Q: The target is a bacterial DNA-binding transcriptional regulator of the MarR family: MRIYAKYPMYNMDDNEQVERETPTTVSDNVLISLRRIIQAIDLHSRQLVRQHGITTPQLIILKQIHDNQPITVSKVAKQISLKQATVTDILNRLEKKGLVQREKDTGDRRQVLVKETDAGKRLLDAAPSPLQETFLNKFENLEEWQKHMILSSLQLLGTLMTDDAVVTAAPILSTGILTETIENGSLGGKF

The starting minibinder is: MDEMDEVFAKIERIEENPDSPDAQLNALGVGAYYANFFLDDDDDDDSPRRRRLKAAAKKVYDKYF

Here is the predicted structure of the unmutated complex.
């Protein structure tokens, strides 16, 4: 779906005359830019699934385990800023694919530790860089004023999206996957 | 309680008023979730709840993106 210009919210193919006579507003361009970011994530995730059989969150969690194993489910969830139920679901899928395994902790209570398997290690060696790493490489080459301009714009946009009318969209856009992958560099990144 | 519950709520709000500006904003959130969480090729292991959400989120993504 495309976001139309303010005078009509439109699919680009429906009313060519209106588009030529009505310039896209700044707010329309913000929404278009957000949609393009989401579509870039979708495109990269589809390529990752097609080529390696895992999703972007699965790859992120597998890399976190690789870097910190043996590690508990609760600690992975905290490090990635996802709810534990979501991490548990992702770990179940990774375990079914044979990429991680759970171990009983001999020491303490009912703690379950997670480790990568040999197959998980081979997948990490073969997988392409996540979109996050490509973005970070390009971002690090920006001038400092450009980095700060982007950060300030996103922070202000986040503030605008915490209004009652906007809040319903903002929690998804500011959730752990997008915020964590940018802020933490959890895939062993450069942050 | 979990991210799925939040996405279900956004989809419900979209369906209540699909042509509104509010629906456009909620669709961004649904689309972000779909792009990150529902491209898994293990559909036969999905719970009924996850399958329902995947189908509903896909409809939103296809309509708004």
């Amino acid at each position: 779906m495309r976001i139309y210009a303010k005078y009509p919210m439109y699919n680009m193919d429906d009313n060519e005359q209106v588009e030529r006579e009505t310039p896209t507003t700044v707010s329309d361009n913000v929404l278009i830019s957000l949609r393009r970011i989401i579509q870039a994530i979708d495109l990269h995730s589809r390529q990752l699934v097609r080529q390696h059989g895992i999703t972007t969150p699965q790859l992120i969690i597998l890399k976190q385990i690789h870097d910190n194993q043996p590690i508990t489910v609760s600690k992975v969830a905290k490090q990635i800023s996802l709810k534990q139920a979501t991490v548990t679901d992702i770990l179940n899928r990774l375990e079914k694919k044979g990429l991680v395994q759970r171990e009983k902790d001999t020491g303490d209570r009912r703690q379950v530790l997670v480790k990568e398997t040999d197959a998980g290690k081979r997948l990490l060696d073969a997988a392409p860089s996540p979109l996050q790493e490509t973005f970070l490489n390009k971002f690090e080459n920006l001038e400092e004023w450009q980095k700060h301009m982007i950060l300030s714009s996103l922070q202000l946009l986040g503030t605008l999206m915490t209004d009652d009318a906007v809040v319903t969209a903002a929690p998804i856009l500011s959730t752990g996957i997008l915020t964590e992958t940018i802020e933490n560099g959890s895939l062993g990144g450069k942050f | 309680m979990d991210e799925m519950d939040e996405v279900f709520a956004k989809i419900e709000r979209i369906e209540e008023n699909p042509d509104s500006p509010d629906a456009q904003l909620n669709a961004l959130g649904v689309g972000a979730y779909y792009a990150n969480f529902f491209l898994d090729d293990d559909d036969d292991d999905d719970s009924p709840r996850r399958r329902r959400l995947k189908a509903a989120a896909k409809k939103v993504y296809d309509k708004y993106f």

A: Every structure and binding outcome here comes from prediction rather than measurement.

Q: Q24M/L25V/A35R/R50E in the binder: good idea or bad idea for binding?

A: Neither, really. Predicted binding holds about steady, so the starting design remains the parent. R35 forms a salt bridge with target D42 and M24 reaches target Y7, but V25 loses target V166. E50 removes a positive charge beside target R93 without finding a steady partner. The pose shifts, and the gains and losses may cancel.

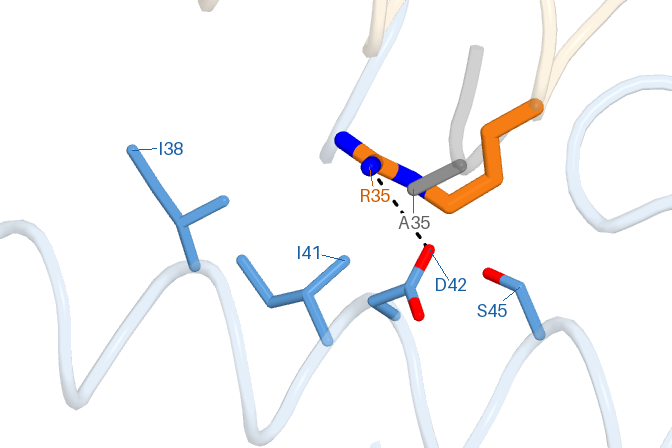
A35R near target I38, I41, D42 and S45, with the old side chain gray, the new one orange and target residues blue. Here and below, any dashes link polar atoms that lie close in one sampled model; only those that persist from model to model count as bonds in the text.

Q: What would you expect from N36L/F65I?

A: Expect stronger binding, probably. N36 only grazed the target, whereas leucine rests against target I41 and T56, a spot that seems to suit a nonpolar side chain. I65 keeps target R35 and I38 and a backbone hydrogen bond to Q39, though it packs less against Q39. The pose shifts, and neither mutation can take sole credit. Both carry forward.

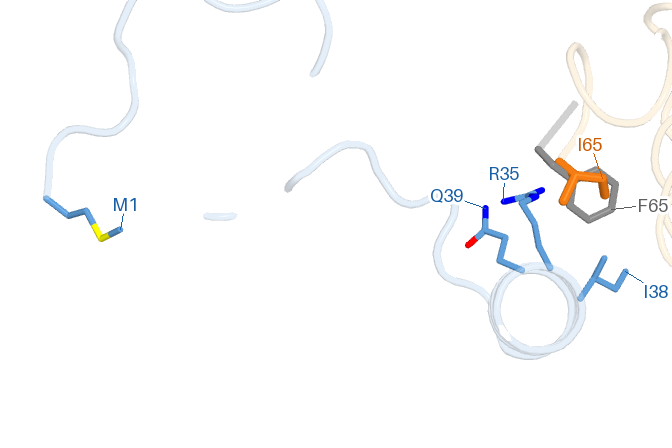
F65I with target M1, R35, I38 and Q39.

Q: What verdict would you give A35L/D46W?

A: Unfavourable; predicted binding goes down. W46 gives up a salt bridge to target R93. L35 adds contact with target I38 and I41, but binder A32 and L36 lose their hold on those same residues, so the larger side chain may just displace its neighbours.

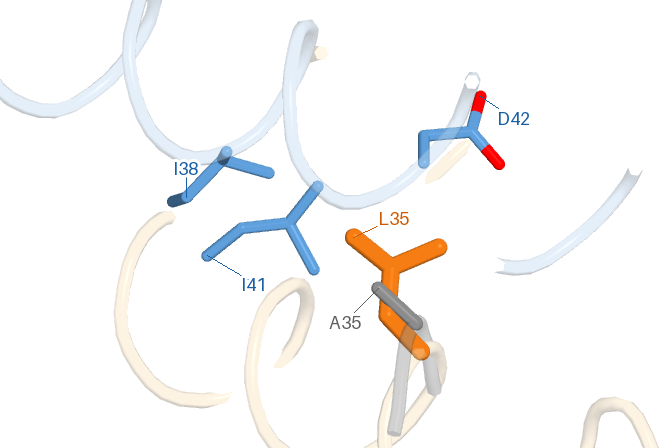
A35L with target I38, I41 and D42.

Q: Does the E3I/I65P mutant enhance binding?

A: No, it sharply reduces predicted binding, and the binder cannot be placed reliably. Isoleucine cannot make the side-chain hydrogen bonds that E3 formed with target T86 and the K83 backbone. Proline may distort the binder's end, which met target R35, I38 and Q39. Either could be responsible.

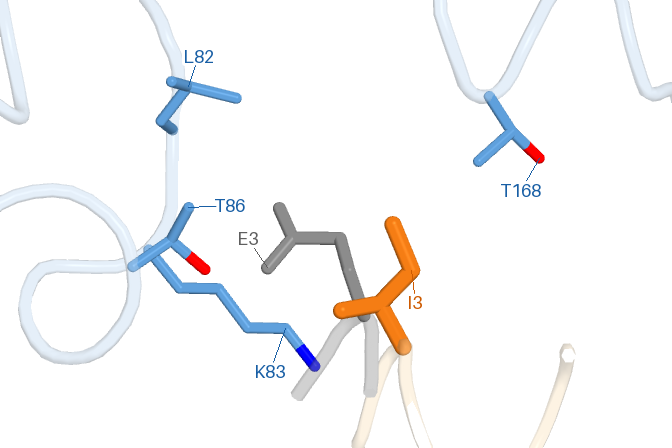
E3I with target L82, K83, T86 and T168.

Q: Is L25F/L28V/Y34Q/Y61R a good idea or a bad one?

A: A bad one; modelled binding drops. F25 gains a nonpolar patch of target V30, L31, L34 and M161, but the shorter V28 loses target R35, and Q34 stays peripheral. R61 trades tyrosine's packing and hydrogen bond with target D42 for likely repulsion from target R46.

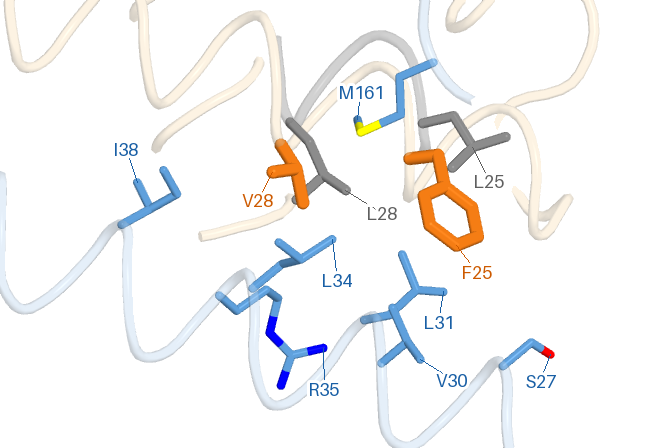
L28V and L25F with target V30, L31, L34, R35, I38 and M161.

Q: What should I expect if L25M/A35R/L39F/D43Q is applied?

A: Expect much weaker binding. No dependable pose emerges, so the cause is uncertain. Q43 removes the charge that paired with target R93 and K96. R35 and F39 may also be too bulky where alanine met target D42 and leucine met target S45 and R46.

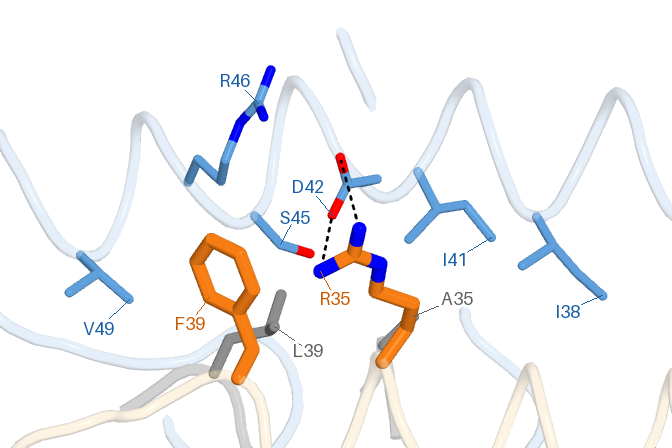
L39F and A35R with target I38, I41, D42, S45, R46 and V49.

Q: What is your verdict on E3D/L36Y/D45Y/D46Q?

A: Unfavourable; computed binding falls. In a shifted pose, D3 still engages target K83 and T86, while Y36 exchanges target I41 for P57. Y45 and Q46 lose the salt bridges to target K96 and R93, which suggests that this basic patch prefers an acidic binder loop.

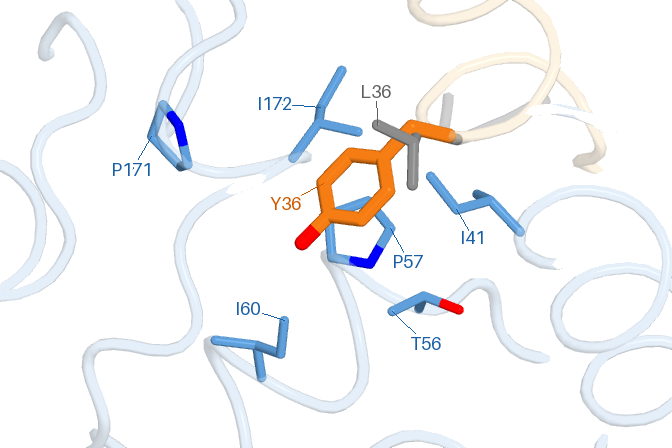
L36Y with target I41, T56, P57 and I60.

Q: Does L28V/L36E improve binding?

A: No, it reduces predicted binding. V28 again falls short of target R35, and the pose moves. E36 touches target I41, T56 and P57, but placing a charge in those largely nonpolar surroundings probably carries a cost.

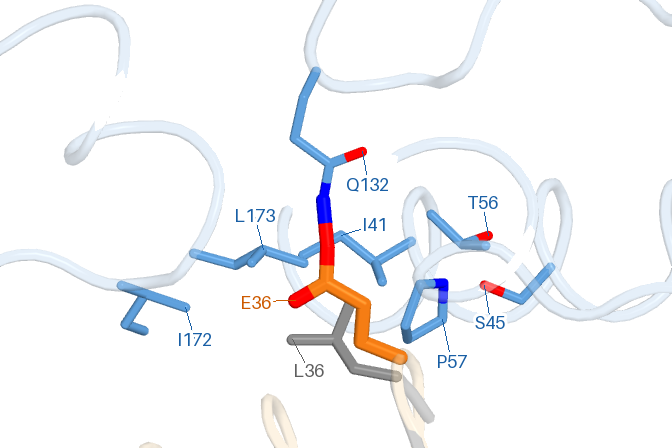
L36E with target I41, S45, T56 and P57.

Q: L25V/L39V: good idea or bad?

A: Good idea; predicted affinity rises, and this becomes the parent. V25 settles against target M161, which leucine only brushed, and V39 keeps target S45 and R46. Binder A35 gains target I41 and binder Y61 gains target I38, although binder D40 loses its hydrogen bond to target Q58. The smaller side chains may let the helices sit closer.

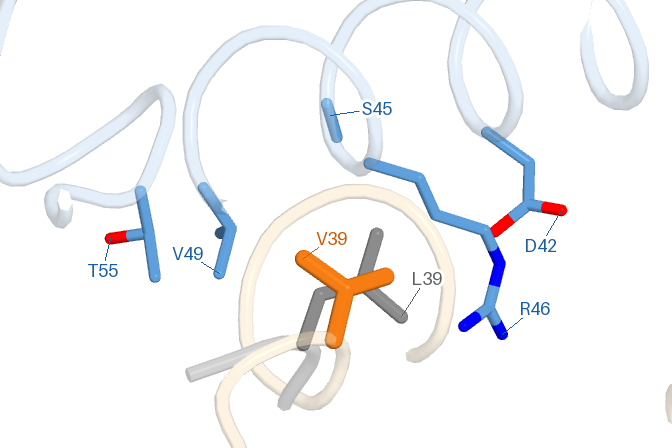
L39V with target D42, S45, R46, V49 and T55.

Q: What would you expect of E3G/L28S/L36A/D40T?

A: Expect far weaker binding, with no trustworthy pose. G3 lacks the side chain that held target K83 and T86. S28 and A36 strip away nonpolar surface that covered target L34, I38 and I41, a plausible cause. Binder D40 had no steady partner to lose.

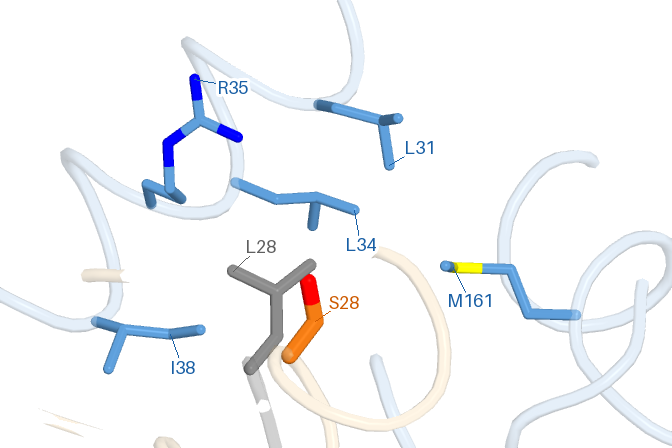
L28S with target L31, L34, R35, I38 and M161.

Q: How would you judge Q24D/A32W/A35L/D40H?

A: Strongly unfavourable; predicted binding goes far down. W32 and L35 both cover target I38 and I41, H40 hydrogen-bonds to target D42, and D24 stays marginal. But the pose shifts: binder L36 loses target I41, and binder V39 loses target S45 and R46. The added bulk may pry apart the existing fit.

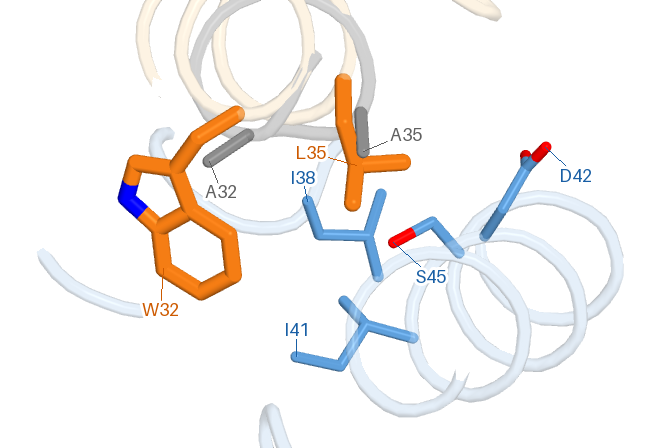
A35L and A32W with target I38, I41, D42 and S45.

Q: Does Y34R/F37L/D45E/Y61G enhance binding?

A: No, it greatly reduces modelled binding and leaves the pose uncertain. G61 deletes the side chain that lay against target I38 and hydrogen-bonded to target D42. L37 may cover target P57 and L82 less well than phenylalanine, and R34 may repel target R46. E45 at least keeps the charge that paired with target K96.

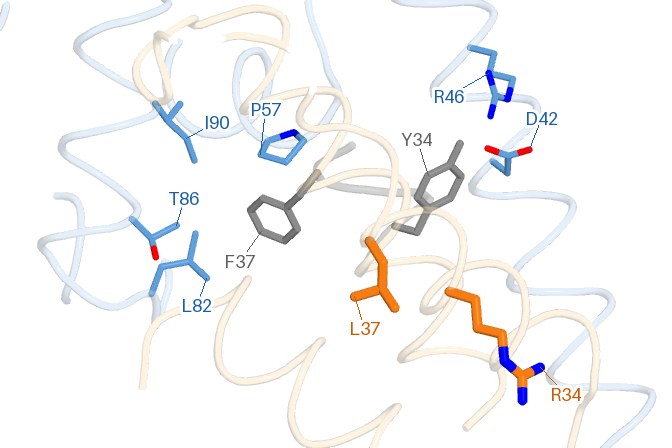
F37L and Y34R, laid onto the parent's pose, with target D42, R46, P57 and L82.

Q: Good idea or bad: G29F/D42N/D44P/R50D?

A: Good idea; computed affinity rises, and all four mutations carry forward. Binder R50 sat beside the equally positive target R93, whereas D50 forms a salt bridge with it. Binder F29, N42 and P44 make no lasting target contact, so the charge reversal is the likeliest explanation. Still, it is not isolated, the pose shifts, and glutamate here earlier found no partner.

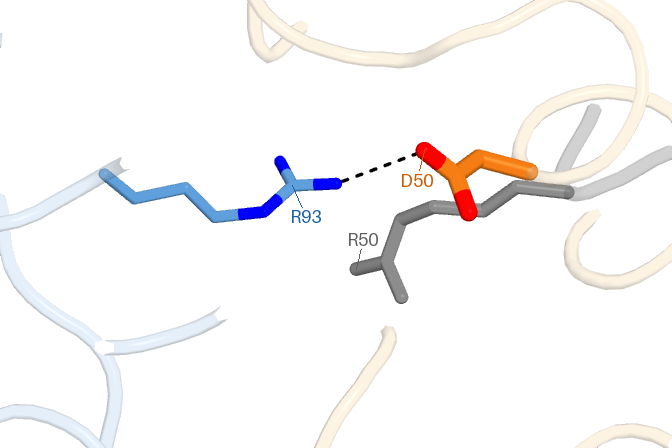
R50D with target R93.

Q: What would you expect with E3A/V25L/L36N/D50R?

A: Expect much weaker binding. A3 loses the hydrogen bonds to target K83 and T86. As the pose shifts, N36 leaves target I41 and T56 for I172 and L173, while L25 only skims the surface. R50 pairs with target D89 but again puts positive charge beside target R93.

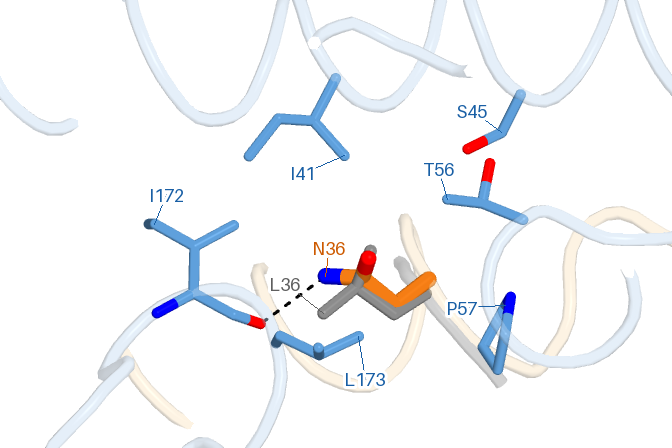
L36N with target I41, T56, I172 and L173.

Q: What verdict does L28M/L36W/D40I/I65V get?

A: Unfavourable; predicted binding goes down, though the contacts don't clearly explain why. M28 and V65 keep the same partners, I40 adds target T55, and W36 trades target T56 for P57 and I60 while keeping I41. Tryptophan may simply fit less well than leucine.

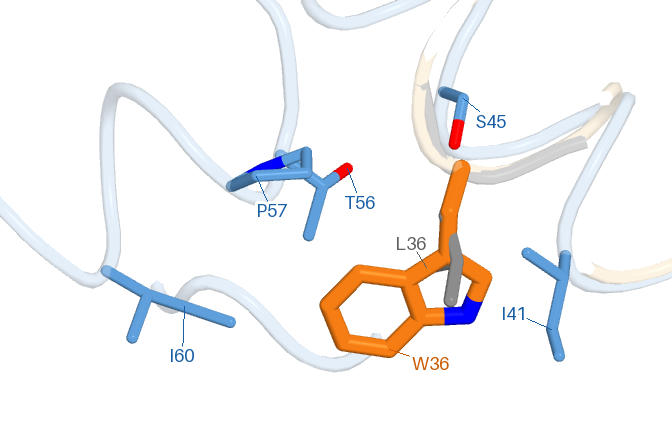
L36W with target I41, T56, P57 and I60.

Q: Does A35R/Y61H/Y64W/I65D strengthen binding?

A: No, it sharply reduces predicted binding. H61 loses target I38 and D42, and D65 loses target I38 and Q39, so the binder's third helix and tail seem to lose their grip as the pose moves. Binder R35 gains a salt bridge to target D42, and W64 a backbone hydrogen bond to target R35, apparently too little to compensate.

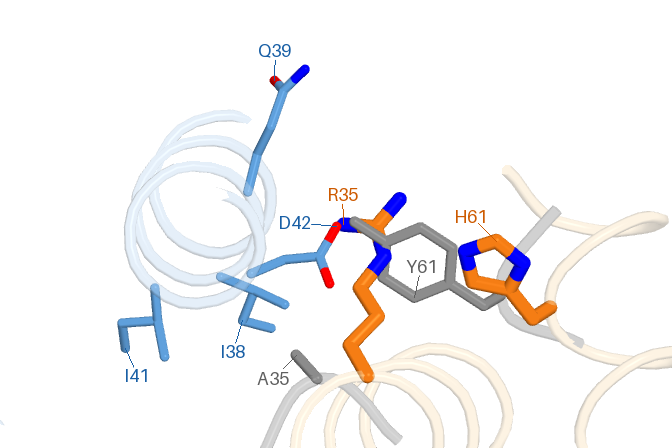
A35R and Y61H with target I38, Q39, I41 and D42.

Q: Which design is best overall?

A: The one carrying L25V/G29F/N36L/L39V/D42N/D44P/R50D/F65I. It is predicted to bind far better than the start, with a confidently modelled interface: MDEMDEVFAKIERIEENPDSPDAQVNALFVGAYYALFFVDDNDPDDSPRDRRLKAAAKKVYDKYI

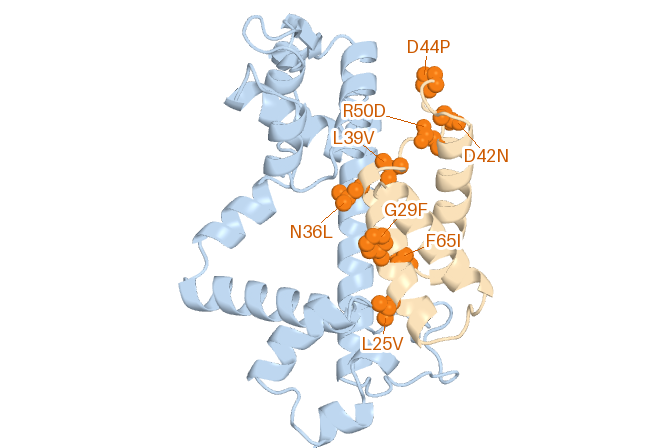
The final complex, with the target pale blue, the binder pale orange and side chains that differ from the start as orange spheres.

Q: What does this target want from a binder?

A: The predictions favor a close nonpolar fit along the target helix bearing L34, I38 and I41: leucines at binder positions 28 and 36, small alanines at 32 and 35, and compact valines at 25 and 39. Binder F37 covers target P57 and L82. Binder Y61 and I65 close around target I38 and hydrogen-bond to target D42 and Q39, the latter through a backbone bond.

Around that core, they favor acids: binder E3 and E6 at target K83, with E3 also reaching T86, and binder D43, D45, D46 and D50 around target R93.

They disfavor bulk at binder 32 and 35, polar or aromatic replacements for L36, shortening L28, removing the acids at 3 and 46, replacing Y61, and positive charge facing target R46 or R93. Because every mutant combines mutations, each single-position preference remains an inference.